Client: The target is the bacterial potassium binding protein Kbp: MSLFSFIRDAGEKLFKKPDATATAQAPAPAAAAPSAPAASQRESVDVLNARAGDAIEAYVAQQNLGIQALDVKYDGATETATISGNAPSQEAAEKAVLCCGNVAHVSKVDNRLTVPQAAETAQFHDVAKGDTLSAIAKKYYGDANKYNAIFEANRPMLSHPDKIYPGQKLRIPKLT

The starting nanobody, numbered sequentially rather than by antibody convention, is: EVQLVESGGGLVQAGGSLRLSCVASGIDLDLTKNAWYRQPPGNERDWVATISSFGTRYADSVKGRFTVSRDNAKNTLYLQMNSLEPEDTATYYCWDKYSDIWGQGTLVTVSS

Structure prediction before any mutation:
Amino acid sequence: MSLFSFIRDAGEKLFKKPDATATAQAPAPAAAAPSAPAASQRESVDVLNARAGDAIEAYVAQQNLGIQALDVKYDGATETATISGNAPSQEAAEKAVLCCGNVAHVSKVDNRLTVPQAAETAQFHDVAKGDTLSAIAKKYYGDANKYNAIFEANRPMLSHPDKIYPGQKLRIPKLT
Amino acid sequence: EVQLVESGGGLVQAGGSLRLSCVASGIDLDLTKNAWYRQPPGNERDWVATISSFGTRYADSVKGRFTVSRDNAKNTLYLQMNSLEPEDTATYYCWDKYSDIWGQGTLVTVSS
Repeated sequence: MSLFSFIRDAGEKLFKKPDATATAQAPAPAAAAPSAPAASQRESVDVLNARAGDAIEAYVAQQNLGIQALDVKYDGATETATISGNAPSQEAAEKAVLCCGNVAHVSKVDNRLTVPQAAETAQFHDVAKGDTLSAIAKKYYGDANKYNAIFEANRPMLSHPDKIYPGQKLRIPKLT
Repeated sequence: EVQLVESGGGLVQAGGSLRLSCVASGIDLDLTKNAWYRQPPGNERDWVATISSFGTRYADSVKGRFTVSRDNAKNTLYLQMNSLEPEDTATYYCWDKYSDIWGQGTLVTVSS
């Protein structure tokens, strides 16, 4: 079992369509609850989106990328995760965007992270059936032997250079 | 209407402690994500701590000294501040993510 398989599984587990009963039956505070049931049902979609965003946020935080004031909002109608906060570097910001983009039911990432010094953005590659890191390195760098640069640019999400899967997004760094 | 009201600020000597409170109305705090921010004099607002159903997180500058918590019975968010330093001097604000509402702020001054 690869680290990427775990990350995809964690993303799927973190973002499942929750049962509506949990949000519709939220208990009212004892001191302030004259008609809470109707108001609770009115807010259930917004609460589900906010909880999905908070789950994606917790996943990004676990990668220990050093992002301060990290926040992730999610919109299920557009399948968009909006990520904000203060990243310590462009690389950390790109890895955080990558984490969001590899979560199940996230089709687009709206990147609002700040960085102290802007740098050239990396390219991203969607892994296709039959791809290897060497083949991807040949495509982007003209040199299959440069595959380790791609592997290192995707740690810690990748555990092994041979363990990439179709549908996965990879960060392709610019070589110096 | 969602309202957040901070209290508990004041003057304290370095090494001392304070507990800030943020009383919420119009929203159930245990069903949302909340944060504390602070604005030092003449500076931008800085993140301090976050609490949600997924746990708590802290800025590096306060980790180990500050604790965020919630009391569901009182619908109140707390920030326990220990081992205070002059650099902790700021106006402290609570924030609710789901309503995007801020409180008015409470001033904390830490004397050397």

Where do they meet?

Consultant: At a helix and neighboring strand carrying target D54, E57 and D71. The binder's K33 (CDR1), R57 (CDR2) and K97 (CDR3) form salt bridges with this acidic patch. Its F54 (CDR2) and Y98 (CDR3) rest on the helix, while framework W47 covers target Q68 and A69. All structures and binding effects here are computed predictions, not laboratory measurements. Residues belong to the binder unless I call them the target's.

Client: What do the substitutions L31F and K97M do?

Consultant: Predicted affinity is far lower, with no reliable pose. L31 only grazes target R51, but K97 pairs with all three acids. Neutral methionine cannot, which may contribute. The starting design remains the incumbent, the best so far, on which each candidate is built.

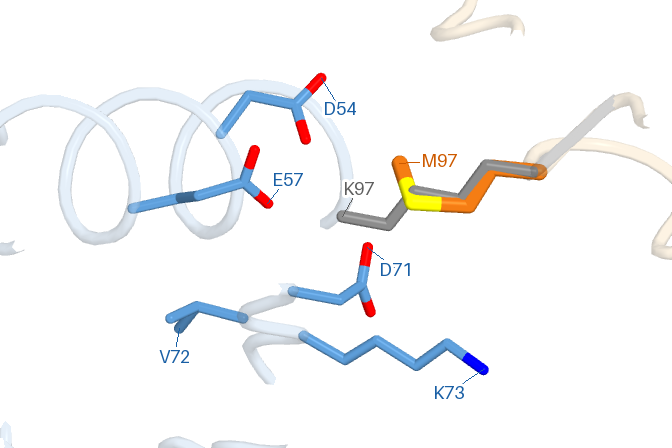
K97M is shown near target D54, E57 and D71, with the old side chain gray, the new orange and target residues blue. In every panel, a dashed line is a polar contact in that particular model; the description keeps to bonds found in a majority of the models.

Client: And D28L, F54L and R57H?

Consultant: The predicted effect is strongly negative, and placement is uncertain. D28 has no lasting contact, so likelier causes are losing F54's ring against the helix and R57's salt bridge to target E57.

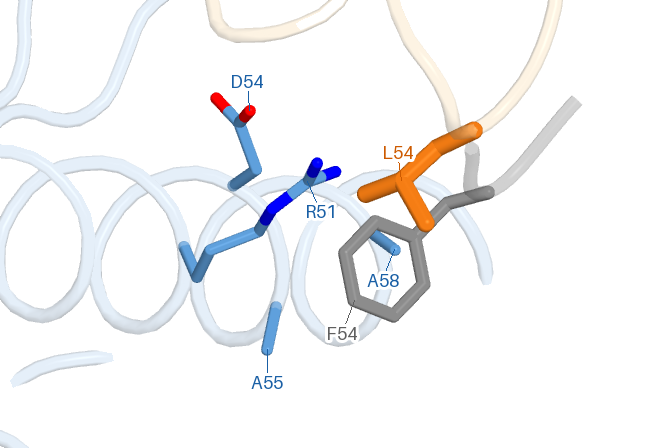
F54L appears beside target D54, A55 and A58.

Client: How about D28V, K33Y and F54Y?

Consultant: They are predicted to diminish binding greatly. No dependable pose emerges, but tyrosine cannot replace K33's salt bridges to target E57 and D71, a plausible cost.

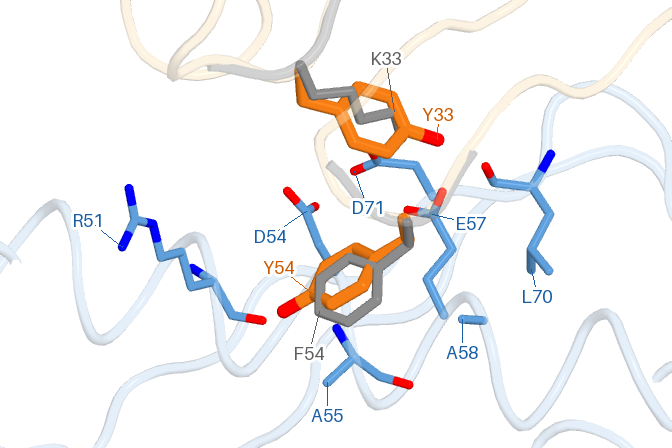
F54Y and K33Y are drawn with target D54, E57, A58 and D71.

Client: What about K97T with Y98R?

Consultant: Predicted affinity is about unchanged, so the incumbent stays. T97 gives up the salt bridges, and R98 still touches target A50 but lacks tyrosine's hydrogen bond to target D54. K33 gains a bridge to that acid, which, along with the preserved net charge, may compensate.

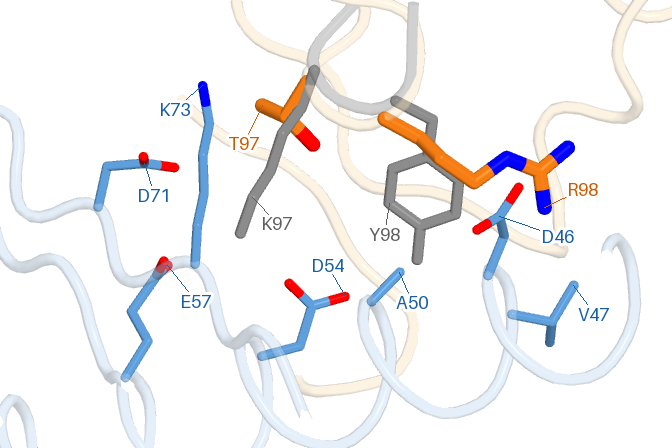
K97T and Y98R appear with target A50, D54 and D71.

Client: And F54Y with Y58T?

Consultant: The predicted effect is positive, making this candidate the incumbent. Y54 lies against target D54, A55 and A58 just as phenylalanine does, and neither residue at binder position 58 makes steady contact. The contacts do not explain the gain.

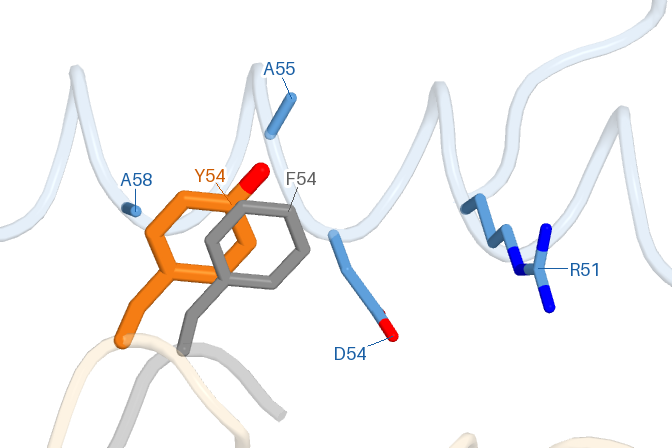
F54Y is shown against target D54, A55 and A58.

Client: What comes of S53D, Y54F and R57Q?

Consultant: Predicted affinity is lower. D53 in CDR2 gains a salt bridge to target R51, and F54 keeps the helix packing. However, Q57 offers target E57 only a hydrogen bond, and K97 also loses its bridge there. Weaker charge pairing may outweigh the gain.

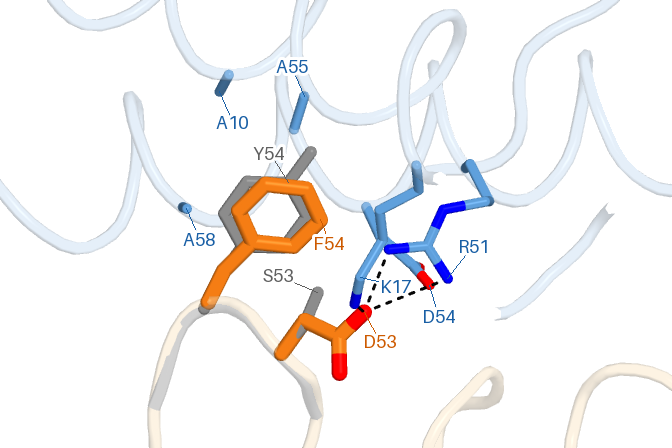
Y54F and S53D appear with target R51, D54 and A58.

Client: And K33H with S53D?

Consultant: This pair is predicted to boost binding, and both carry forward. H33 trades lysine's salt bridges for packing and a hydrogen bond with target D54, while D53 has no stable partner. Histidine may suit the helix, but neither substitution is isolated.

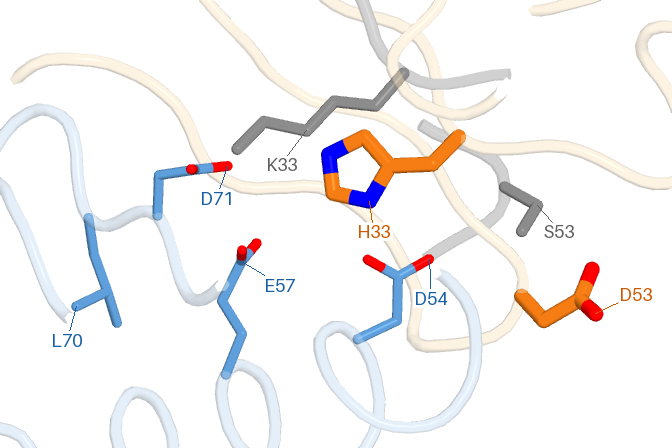
K33H and S53D are drawn with target D54, E57 and D71.

Client: What if Y54F and R57Q are made now?

Consultant: The predicted effect is strongly negative, and the pose shifts. F54 keeps its helix contacts and adds target F6. Q57 hydrogen bonds to target E57 but loses the salt bridge and the bond to target L70's backbone, suggesting that arginine helps anchor the binder.

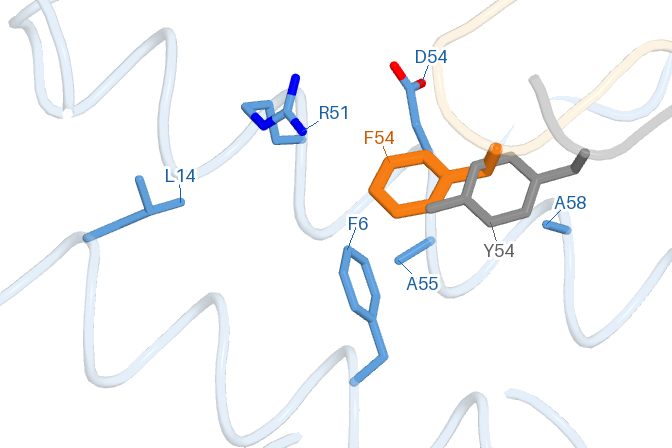
Y54F appears among target F6, D54, A55 and A58.

Client: How do K97R and Y98G fare?

Consultant: Predicted affinity is much lower, despite new CDR1 contacts. R97 retains lysine's salt bridges, whereas glycine removes the ring lying across target A50, R51 and D54, along with its hydrogen bond. That missing side chain seems the likelier cause.

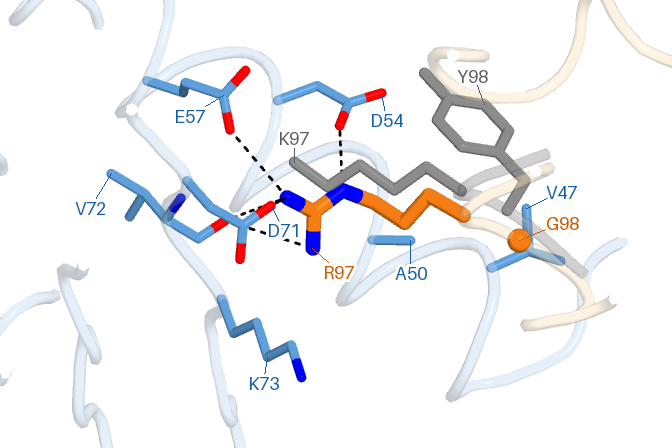
K97R and Y98G are shown with target A50, D54, E57 and D71.

Client: And Y54V with Y98F?

Consultant: They are predicted to diminish binding sharply, leaving no trustworthy pose. Short, branched valine may cover the helix poorly, and phenylalanine lacks the hydroxyl that Y98 can offer target D54.

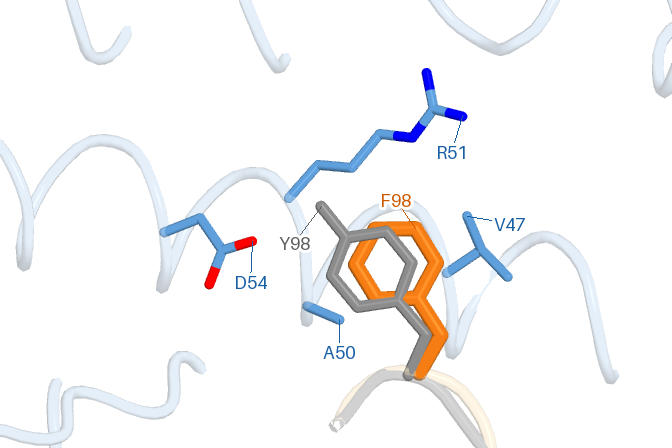
Y98F is overlaid on the earlier pose beside target A50, R51 and D54.

Client: What about L31Q, Y54M and W95H?

Consultant: Predicted affinity is far lower. Q31 merely brushes target R51, and H95 in CDR3 loses a faint contact with target D71. M54 reaches target L14 but leaves target A55, so a flexible chain may fit the helix less well than a flat ring.

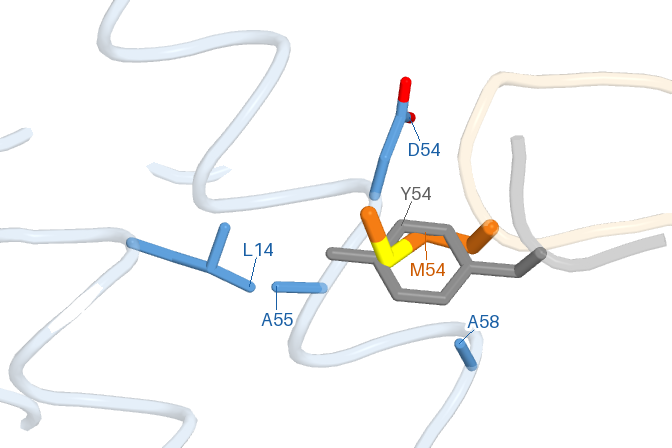
Y54M is drawn with target L14, D54, A55 and A58.

Client: And H33R, Y54F and Y98W?

Consultant: Their predicted effect is strongly negative. R33 bridges target E57 and D71, F54 exchanges target A58 for target F4, and W98 moves off target R51 and D54 toward target D46 and V47. Framework D60 also loses its hold on target Q68. The larger side chains may unsettle the fit.

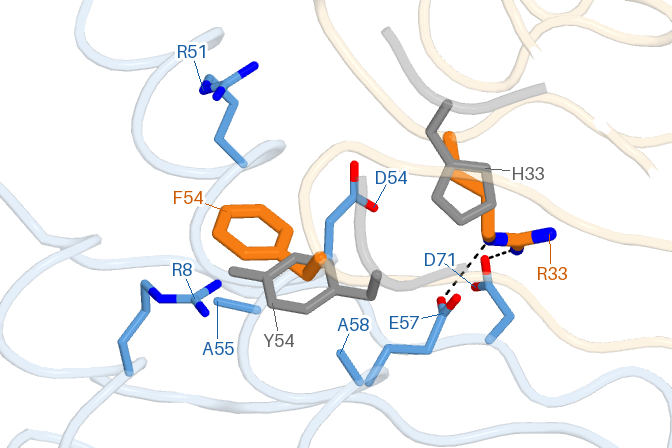
Y54F and H33R appear with target D54, A55, E57 and D71.

Client: What do H33N, W95H and K97R give?

Consultant: Lower predicted affinity, with a shifted pose. N33 hydrogen bonds to target D54 and E57, but R97 lacks the bridge to target E57, and H95 makes no steady contact. Y98 also loses target R51 and D54, perhaps outweighing new CDR1 contacts.

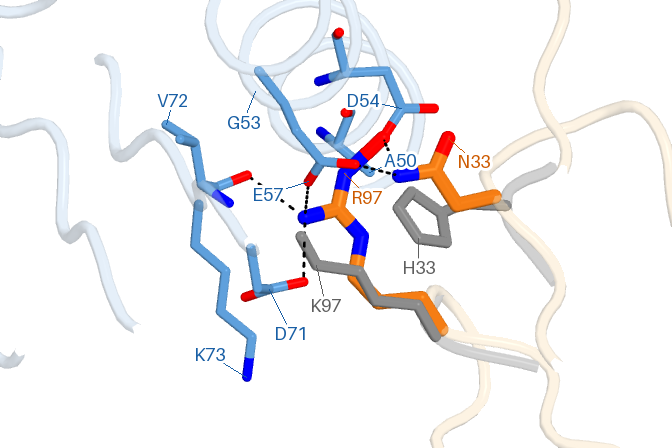
K97R and H33N are shown with target A50, D54, E57 and D71.

Client: And L31R with Y54D?

Consultant: The predicted effect is negative. R31 brings a positive charge near target R51, where leucine has no steady contact. The binder's new aspartate retains packing only with target A58 and adds negative charge near an acidic patch. Repulsion and lost packing could both matter.

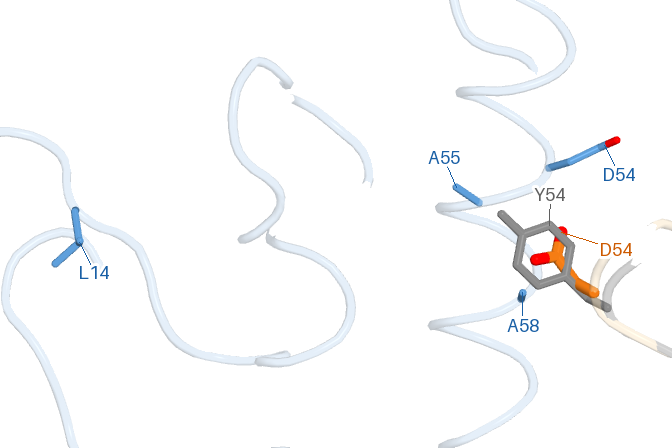
Y54D appears beside target D54, A55 and A58.

Client: How about A59S and Y98E?

Consultant: These are predicted to diminish binding greatly, with no convincing placement. A59 in CDR2 only skims target Q68, so suspicion falls on glutamate, which replaces a packed ring with a negative charge near target D54.

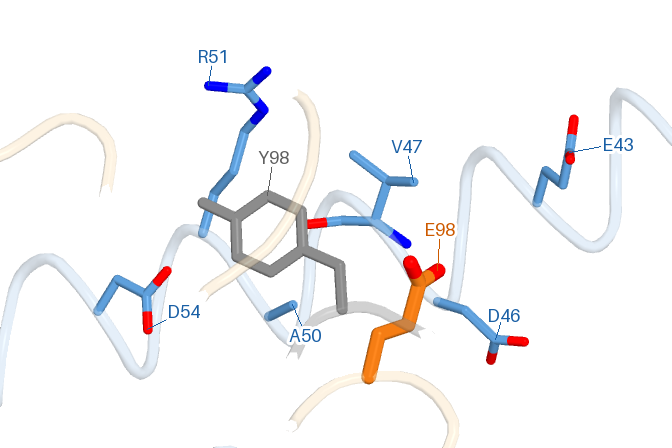
Y98E is drawn with target D46, A50, R51 and D54.

Client: And Y54L with R57K?

Consultant: Predicted affinity is much lower, and the pose is unresolved. Leucine stays hydrophobic and lysine positive, but shape may matter too: leucine has no flat ring, and lysine may not span target E57 and the target L70 backbone as arginine does.

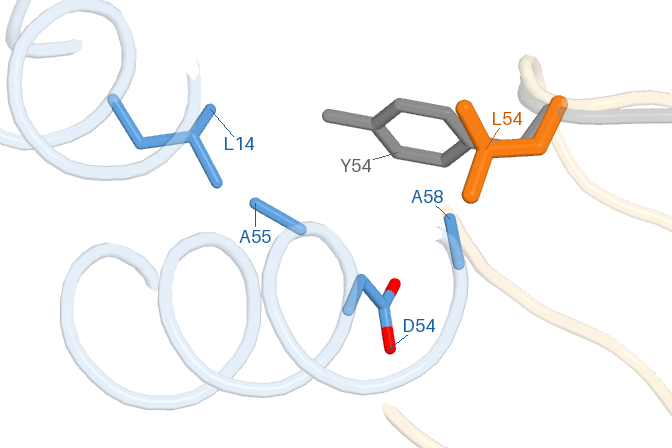
Y54L is overlaid on the earlier pose near target D54, A55 and A58.

Client: What happens with Y54K and Y98I?

Consultant: The predicted effect is strongly negative. Both rings that rest on the helix disappear, as does Y98's hydrogen bond. Without a credible pose, I cannot say how either replacement sits or which costs more.

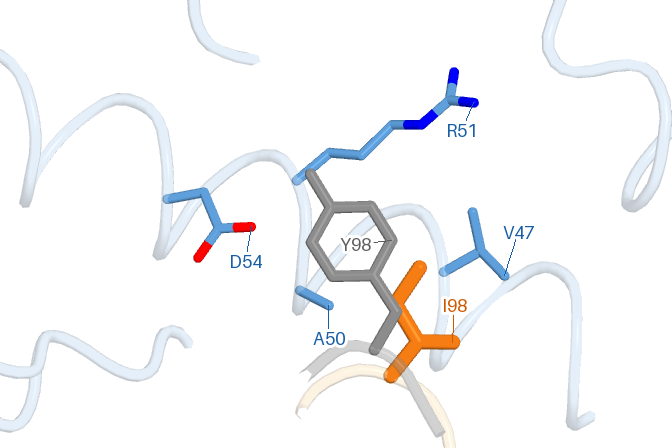
Y98I appears with target V47, A50, R51 and D54.

Client: And H33K, T58Y and Y98L?

Consultant: Predicted affinity is higher, and this candidate becomes the incumbent. K33 restores salt bridges to target E57 and D71 and hydrogen bonds to target L70's backbone, while Y58 just grazes target Q68. L98 leaves tyrosine's contacts for target D46 and V47, and T32 gains a hydrogen bond to target D54. These gains may offset the lost tyrosine and some lost contact between D60 and target Q68, though no substitution earns sole credit.

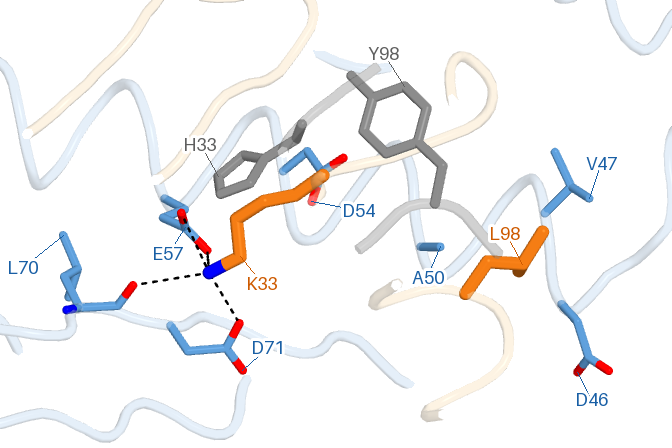
H33K and Y98L are shown with target D46, V47, E57 and D71.

Client: Which design is best overall?

Consultant: That last candidate: EVQLVESGGGLVQAGGSLRLSCVASGIDLDLTKNAWYRQPPGNERDWVATISDYGTRYADSVKGRFTVSRDNAKNTLYLQMNSLEPEDTATYYCWDKLSDIWGQGTLVTVSS

It differs from the start by S53D, F54Y and Y98L. Its predicted affinity is far higher, and its interface is confidently modelled.

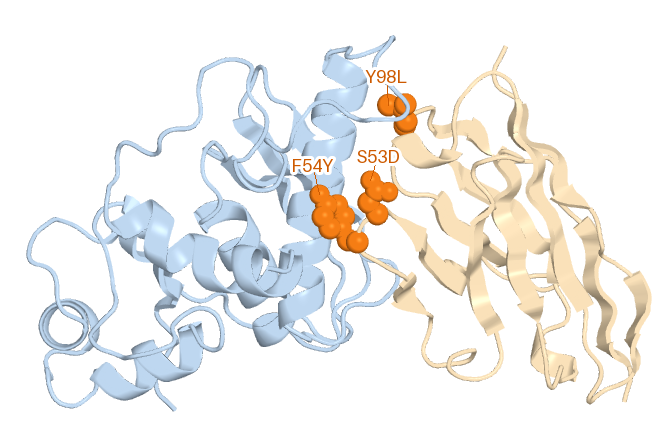
The final complex shows the target in pale blue and the binder in pale orange, with S53D, F54Y and Y98L as orange spheres.

Client: So what does this target want?

Consultant: The predictions favor positive side chains facing target D54, E57 and D71, supplied here by K33, R57 and K97. There is some latitude: histidine at 33 appears in an improved candidate, and K97T is tolerated alongside Y98R. Around this core, T32 hydrogen bonds to target D54, D53 pairs with target R51, and W47 and D60 hold the target's Q68 loop.

Against the helix, the predictions favor an aromatic ring at binder position 54, preferably tyrosine, and tyrosine or leucine at 98, the latter seen only with K33 and Y58. They disfavor replacing R57, removing the ring at 54, putting acids at 54 or 98, and shrinking 98 to glycine. Because every candidate combines substitutions, these preferences remain inferences.